# Mutating a helical minibinder against KaiB

The starting design is an 84-residue minibinder that lays helices 1 and 3 against the circadian clock protein KaiB from a Deltaproteobacteria bacterium. All structures and binding effects described here come from computation, and none has been measured.

Target sequence: MKPSKNSPATACEPFKFILFVAGQELNSVLAGENLRRLCQEHLPGRHSIEIIDVFQNMEIAFKNNIIITPTLIKVAPDPTVTIFGNLSDSKKLMHVLRP

Starting design: MSEEERISRKFYKINQNALEKLEELIRKYGDNPEEFEKELEELFKRFKKKFREEFKDINPKLVDEIIIILENYLREIIEQLEKQ

Computed backbone of the complex, before any changes:
């Protein structure tokens, strides 16, 4: 028996991203811009982006094993995926967007 | 500027410098496994020394844990390149 509750929940499930950045460092700014652009393009209204500045949030960064920046974590939907770099190569992020 | 922020800036600057140097070693010695491993060990020694000098007033166990995490991270990068 196949449940069809919460129709079409999989296609409407929001993507949750956390982007760890280092202040206004160039690659951190580029990562933020690229992430926002790609999410608006491919996930309009179906995403959330939290940006965490490691200069202000060192404990959170350590708990997440963030030792270089920028670093993107897709927290939802499962599985969790970590992507390093400024996201100028959209192929890395496009793989994460596949259900 | 808070003390936490000052520490974080030092930490991430040191880590980015280590990554840049690793990328240089891969470019220079990627075709020479024995010399690459020798240079990699020297890089890790210098990085650990600099890390401990800059953060000697911080919990030594935490510093050692961070160094281990970075070493594992850099080794994963190396392994990905060796599959090529």
């Amino acid at each position: 028996m196949k449940p069809s509750k919460n129709s079409p929940a999989t296609a409407c499930e929001p993507f949750k991203f956390i982007l760890f950045v280092a202040g206004q460092e160039l690659n951190s700014v580029l990562a933020g811009e690229n992430l926002r652009r790609l999410c608006q393009e491919h996930l309009p209204g179906r995403h959330s982006i939290e940006i965490i500045d490691v200069f202000q949030n060192m404990e959170i960064a350590f708990k997440n094993n963030i030792i270089i920046t920028p670093t993107l974590i897709k927290v939802a939907p499962d599985p969790t995926v970590t992507i390093f770099g400024n996201l100028s190569d959209s192929k890395k992020l496009m793989h994460v967007l596949r259900p | 500027m808070s003390e936490e922020e000052r520490i974080s800036r030092k930490f991430y600057k040191i880590n980015q410098n280590a990554l840049e140097k690793l990328e240089e070693l891969i470019r220079k010695y990627g075709d020479n496994p024995e010399e690459f491993e020798k240079e990699l060990e020297e890089l890790f020694k210098r990085f650990k020394k600099k890390f401990r000098e800059e953060f000697k007033d911080i919990n030594p166990k935490l510093v050692d844990e961070i160094i281990i995490i970075l070493e594992n991270y850099l080794r994963e990068i190396i392994e990905q390149l060796e599959k090529q």

Below, target residues are marked as KaiB's, and all others belong to the binder. On helix 1, Glu4, Glu5, Ile7, Ser8, Arg9 and Phe11 cover the patch around KaiB Phe55 and Met58. Tyr12 lies against KaiB Val54 and the Ile66–Thr69 loop, and Leu19 meets KaiB Ile68. Ser8, Tyr12 and Asn15 hydrogen-bond to the backbone of KaiB Val54, Ile66 and Ile67, respectively. On helix 3, Leu62 and Ile66 touch KaiB Phe62, while Ile69, Leu70 and Tyr73 gather around KaiB Ile67.

Each variant is compared with the template, the best design so far, which changes only where stated.

## R9A/Y12H/N15D

R9A/Y12H/N15D is predicted to impair binding. No reliable pose emerges, so only the old contacts offer clues. Alanine removes most of the side chain that lay on KaiB Phe55, histidine is smaller than Tyr12, and aspartate lacks the amide with which Asn15 can donate a hydrogen bond to the KaiB backbone.

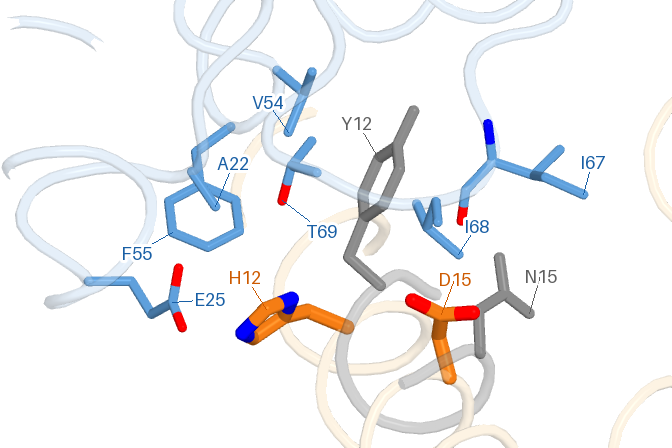
Y12H and N15D laid onto the earlier pose near KaiB Val54 and Ile67–Thr69, with old side chains gray, new ones orange and target residues blue. Only one of the repeated predictions is pictured each time, with dashes for its possible hydrogen bonds; the discussion ignores those that don't recur across predictions.

## L19F/Q80I/E82L

L19F/Q80I/E82L is predicted to improve binding greatly and becomes the template. Phe19 keeps the contact with KaiB Ile68 and extends to KaiB Phe84, which Ile80 also reaches where glutamine did not. Leu82 stays off the target. Elsewhere, Tyr73 gains a hydrogen bond to KaiB Asn65 and Ser8 loses its backbone bond. Better burial of the target's exposed phenylalanine is a plausible cause, though no single mutation can be credited.

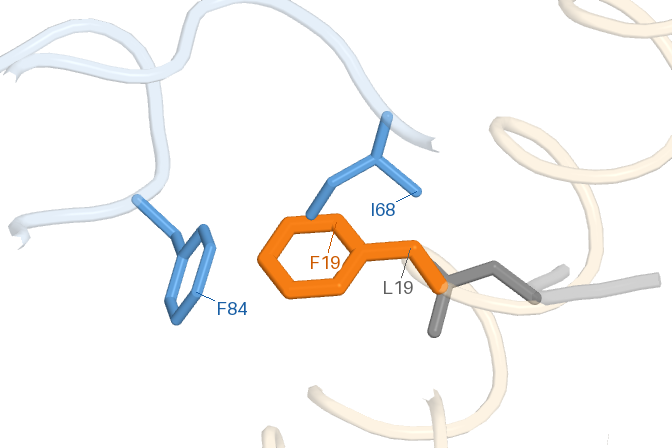
L19F beside KaiB Ile68 and Phe84.

## E5D/F19L/Y73V

A large destabilization of the complex is predicted for E5D/F19L/Y73V, and the binder cannot be placed with confidence. All three side chains shrink, which may withdraw Glu5 from KaiB Phe55, Phe19 from KaiB Phe84, and Tyr73 from KaiB Asn65 and Ile67.

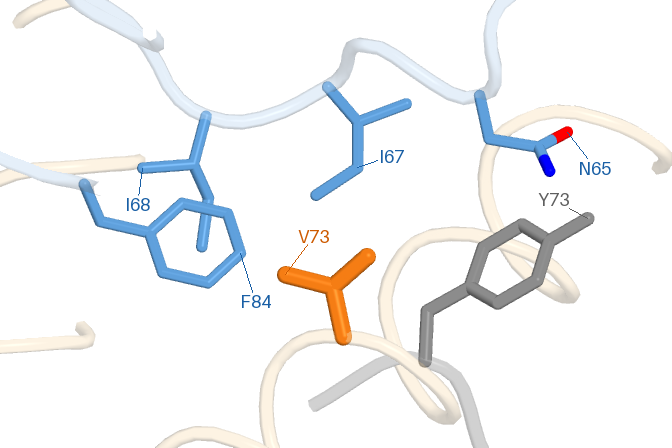
Y73V with KaiB Asn65, Ile67, Ile68 and Phe84.

## K13A/E24K/I69F

K13A/E24K/I69F is predicted to impair binding severely. Positions 13 and 24 make no lasting target contact before or after. Phe69 gains one with KaiB Ile67, but Leu74 and Ile77 lose theirs, and the bond from Tyr73 to KaiB Asn65 disappears. The bulky ring may prop the rest of helix 3 away from the loop.

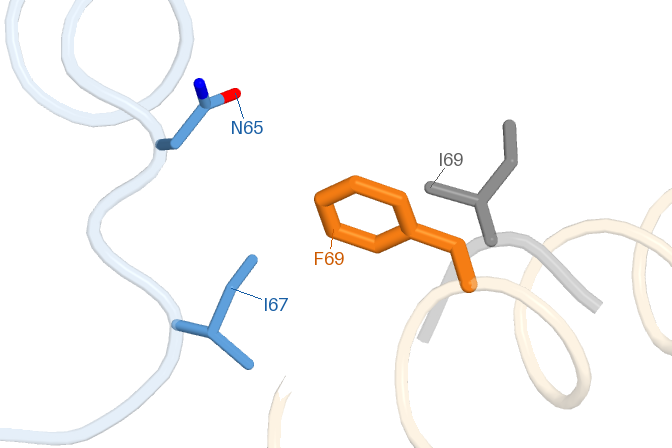
I69F near KaiB Asn65 and Ile67.

## Y73N/L74F/L81E

Y73N/L74F/L81E is predicted to stabilize the complex substantially, and all three mutations pass into the template. Asn73 gives up the tyrosine's bond to KaiB Asn65 but still touches KaiB Ile67. Phe74 spans KaiB Ile67 and Ile68, where leucine reached only the first. Leu81 only grazed KaiB Phe84, whereas Glu81 rests against it and forms a salt bridge with KaiB Lys92. Ser8 also recovers its backbone bond. Shrinking position 73 while enlarging 74 may seat helix 3 better over the hydrophobic loop.

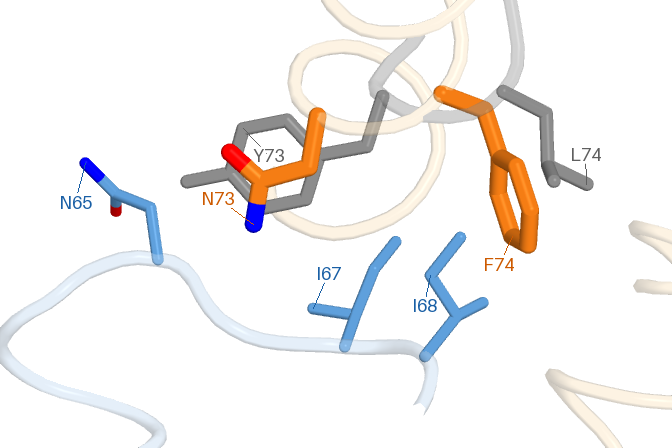
Y73N and L74F beside KaiB Asn65, Ile67 and Ile68.

## E5Q/F19V/L70E

With E5Q/F19V/L70E, binding is predicted to be heavily impaired. Glu5 lay on KaiB Phe55 and hydrogen-bonded to KaiB Gln56, but glutamine only brushes them. Val19 still meets KaiB Ile68, while Glu70 puts a charge against the nonpolar KaiB Ile67, probably at a cost in desolvation. Phe74 loses KaiB Ile68 and Glu81 loses KaiB Phe84, suggesting a looser fit.

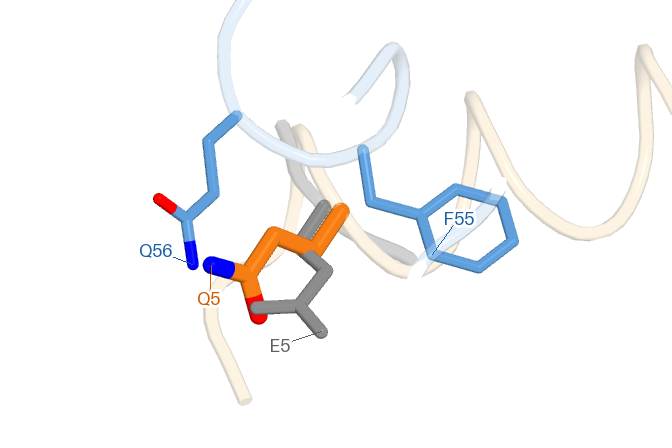
E5Q next to KaiB Phe55 and Gln56.

## S8L/E39R/E41N

S8L/E39R/E41N leaves predicted binding essentially unchanged, so the template stays. Leu8 cannot make the serine's bond to KaiB Val54, but it keeps KaiB Phe55 and Met58 and adds Phe62. Ile7 and Phe11 lose KaiB Met58, while Glu23 gains a salt bridge with KaiB Lys92, so gains and losses may cancel. Positions 39 and 41, on helix 2, remain away from the target.

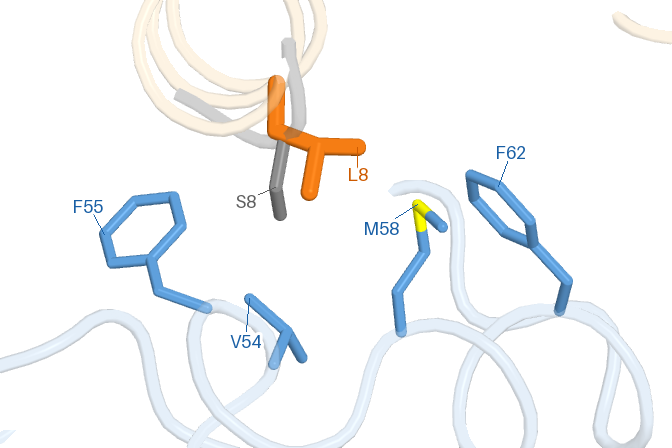
S8L among KaiB Val54, Phe55, Met58 and Phe62.

## Y12H/Q16W/F74R

Y12H/Q16W/F74R is predicted to destabilize the complex badly. Its pose is too uncertain to read. Histidine shortens the ring at the center of the interface, tryptophan adds bulk where Gln16 bonded to the backbone of KaiB Thr69, and arginine brings a charge to the site over KaiB Ile67 and Ile68. Any of these could contribute.

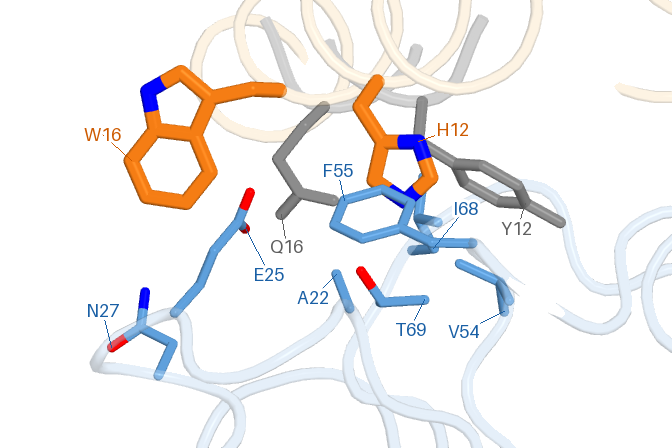
Y12H and Q16W laid onto the earlier pose near KaiB Asn27, Val54, Ile68 and Thr69.

## E4M/R9W/I80S

Binding is predicted to be strongly impaired by E4M/R9W/I80S, with no dependable model of the complex. Glu4 had only skimmed KaiB Met58, so the other two mutations are likelier causes. Tryptophan may fit poorly where the flexible Arg9 lay along KaiB Phe55, and serine removes the hydrophobic cover that Ile80 gave KaiB Thr82 and Phe84.

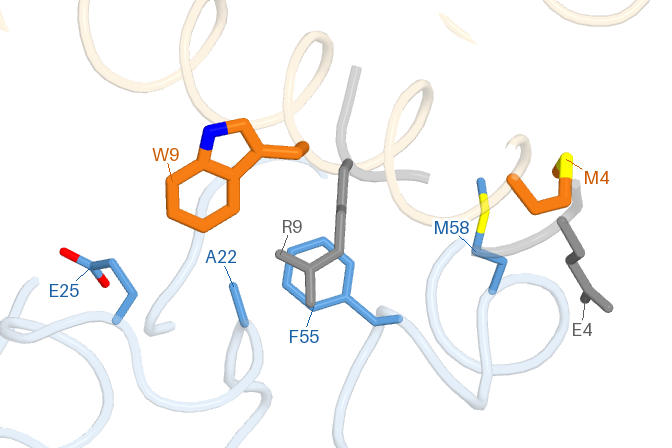
R9W and E4M near KaiB Glu25, Phe55 and Met58.

## Y12K/I69K/F74Y

Y12K/I69K/F74Y is predicted to cause a major destabilization of the complex, which no longer settles into a trustworthy pose. Lysines replace Tyr12 on the hydrophobic loop and Ile69 against KaiB Phe62, and a hydroxyl joins the ring over KaiB Ile67 and Ile68. Each adds polarity at a largely nonpolar surface that probably offers little compensation.

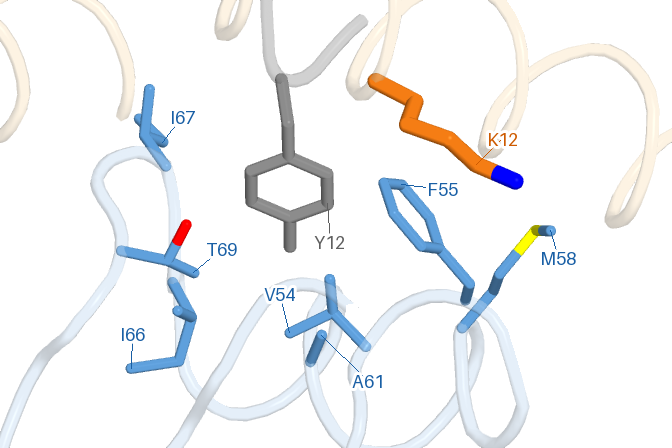
Y12K with KaiB Val54, Ile66, Ile67 and Thr69.

## Q16G/N17A/E81L

Q16G/N17A/E81L is predicted to neither improve nor impair binding appreciably, and it is not carried forward. Gly16 drops the bond to KaiB Thr69, and position 17 remains out of contact. Leu81 loses the salt bridge with KaiB Lys92 but stays against KaiB Phe84. Both polar interactions therefore look dispensable, at least in this combination.

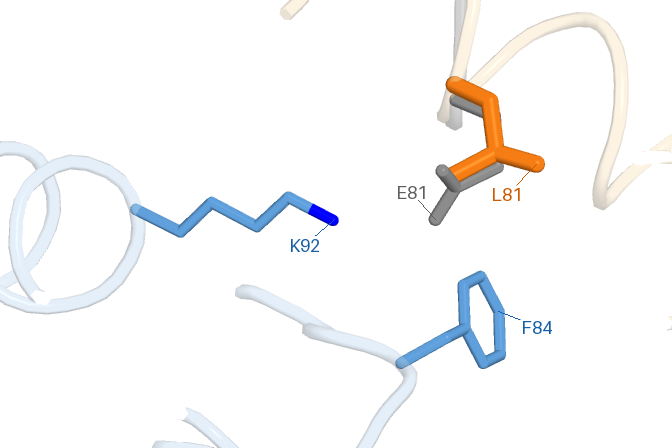
E81L beside KaiB Phe84 and Lys92.

## F19I/F74M/E81D

For F19I/F74M/E81D, the prediction is a large impairment of binding and no well-defined pose. Both aromatic rings on KaiB Ile68 become smaller aliphatic groups. Aspartate keeps the charge at position 81 but may be too short to cover KaiB Phe84.

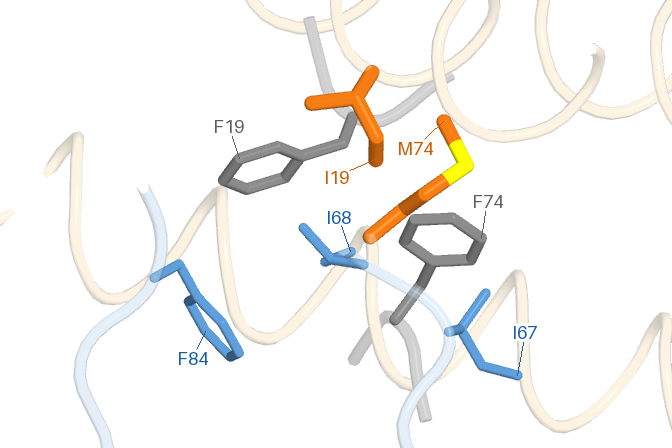
F19I and F74M around KaiB Ile67, Ile68 and Phe84.

## R9M/N73R/E81G

R9M/N73R/E81G is predicted to destabilize the complex markedly. Met9 still lies on KaiB Phe55, and Arg73 keeps KaiB Ile67 while adding Asn65, but Gly81 loses both KaiB Phe84 and Lys92. Since the variant with leucine at 81 held level, lost packing or glycine's weak helix propensity is a likelier problem than the missing salt bridge. The other mutations may share the cost.

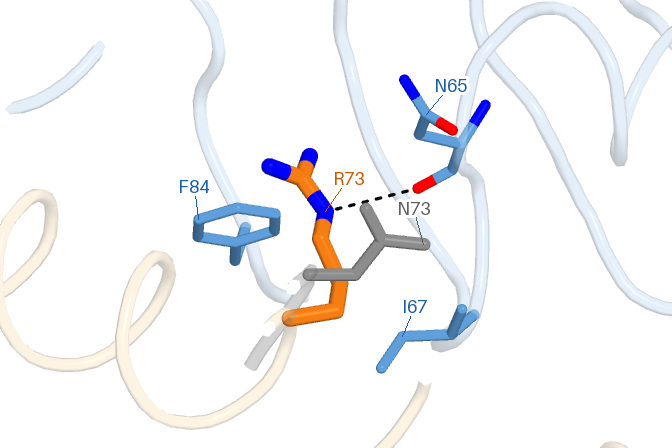
N73R near KaiB Asn65, Ile67 and Phe84.

## I7L/R9L/Y12P

I7L/R9L/Y12P is predicted to impair binding sharply, and the binder shifts on the target. Leu7 adds KaiB Phe55 to its contact with KaiB Met58, but Leu9 disengages, and Pro12 touches only KaiB Glu25 in place of the tyrosine's whole site. Glu5 and Ser8 lose their hydrogen bonds. Proline lacks a backbone NH and probably distorts helix 1 as well.

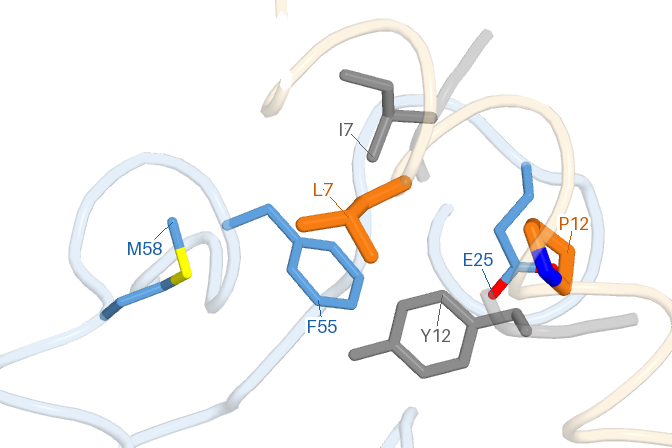
Y12P and I7L near KaiB Glu25, Phe55 and Met58, with the old binder laid onto the new pose.

## E5N/S8Y/Q16H

The complex is predicted to be much less stable with E5N/S8Y/Q16H. Asn5 leaves KaiB Phe55 and Gln56 and only grazes KaiB Met58. Tyr8 reaches KaiB Phe62 but gives up KaiB Val54 and Phe55, while Ile7 and Phe11 lose KaiB Met58. His16 bonds to KaiB Asn27 instead of Thr69. Unlike leucine, tyrosine at 8 may be too large to keep helix 1 seated.

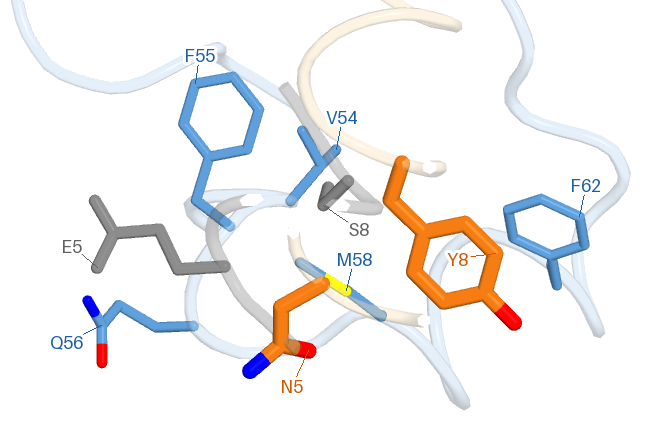
S8Y and E5N with KaiB Val54, Phe55, Gln56, Met58 and Phe62.

## Y12I/N73S/I77V

Y12I/N73S/I77V is predicted to impair binding considerably, leaving the binder's placement uncertain. Isoleucine is hydrophobic but has neither the reach of Tyr12 nor its hydroxyl. Serine shortens a side chain touching KaiB Ile67, and valine trims Ile77 where it bridged KaiB Ile67, Ile68 and Phe84. Together they may leave the interface underfilled.

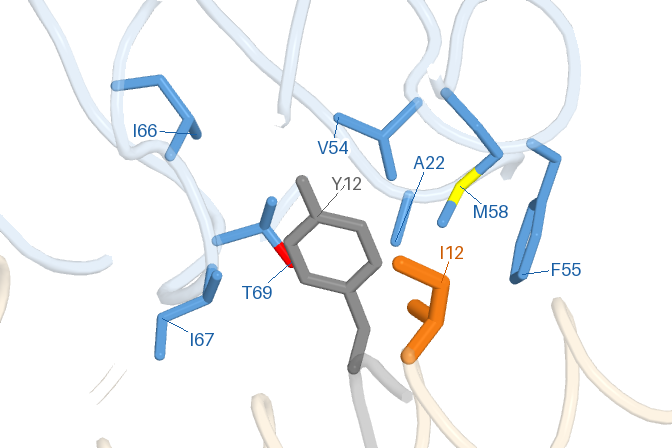
Y12I with KaiB Val54, Ile66, Ile67 and Thr69.

## F19K/F74W/I80L

A steep loss of complex stability is predicted for F19K/F74W/I80L. Lys19 still touches KaiB Ile68, though it brings a charge to that nonpolar residue, and Trp74 retains KaiB Ile67 and Ile68. Leu80 loses KaiB Thr82 and Phe84, and Gln16 and Gln84 lose their bonds to the target backbone. The larger ring or the altered branching at 80 may lift the end of helix 3.

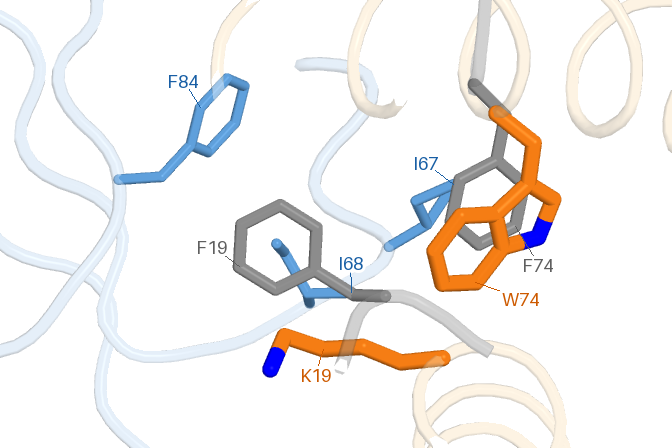
F74W and F19K around KaiB Ile67, Ile68 and Phe84.

## S8T/I69V/F74L

S8T/I69V/F74L is predicted to impair binding greatly, despite its conservative chemistry. Thr8 keeps only KaiB Met58, losing the bond to KaiB Val54 even though it has a hydroxyl, and Glu5 and Ile7 disengage. Val69 falls short of KaiB Phe62, and Leu74 no longer reaches KaiB Ile68. Small losses on both helices probably add up.

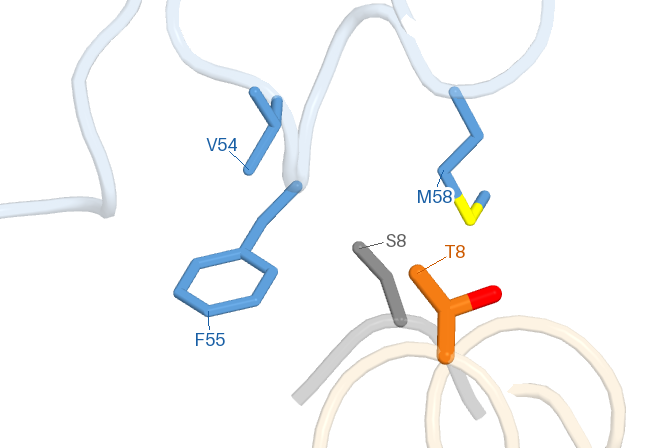
S8T beside KaiB Val54, Phe55 and Met58.

## R9L/N15L/F74L

R9L/N15L/F74L is predicted to destabilize the complex severely, and no credible pose is found. Leu15 cannot reproduce the asparagine's bond to the backbone of KaiB Ile67. In earlier variants, Leu9 missed KaiB Phe55 and Leu74 missed KaiB Ile68, and the same may happen here.

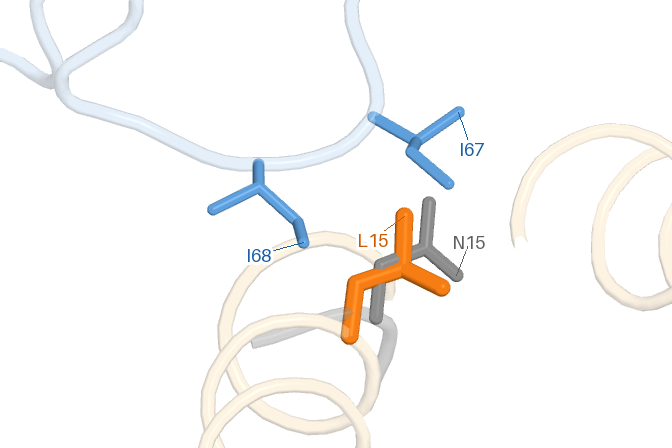
N15L next to KaiB Ile67 and Ile68.

## The final design

The best design combines L19F/Q80I/E82L with Y73N/L74F/L81E. It is predicted to bind far better than the start, with a confidently modelled interface.

Final sequence: MSEEERISRKFYKINQNAFEKLEELIRKYGDNPEEFEKELEELFKRFKKKFREEFKDINPKLVDEIIIILENNFREIIEIELKQ

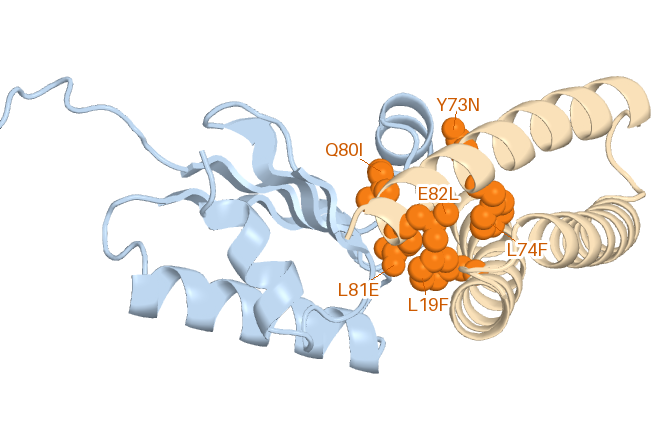
The whole final complex, with KaiB pale blue, the binder pale orange and side chains that differ from the start as orange spheres.

## What KaiB wants from a binder

The predictions favor close hydrophobic cover of KaiB Ile67, Ile68 and Phe84, supplied here by phenylalanines at binder positions 19 and 74, isoleucines at 77 and 80, and Leu70. Position 81 appears to need a side chain that reaches KaiB Phe84, either glutamate or leucine, with the salt bridge optional. The modest Asn73 works alongside Phe74, and Ile69 suits the contact with KaiB Phe62.

On helix 1, the predictions favor Tyr12 and Asn15, which hydrogen-bond to the backbone of the target's loop, and the long side chains of Glu5 and Arg9 against KaiB Phe55. Position 8 accepts serine or leucine, and the hydrogen bond from Gln16 seems expendable.

They disfavor new charges against the target's isoleucines, proline or glycine at contact positions 12 and 81 respectively, extra bulk at 69, and shortened hydrophobic side chains on helix 3. Every variant that replaces Tyr12, Phe19 or Phe74 is predicted to bind less well, even with similar residues. Because mutations always come in threes, these preferences are inferences from recurring patterns.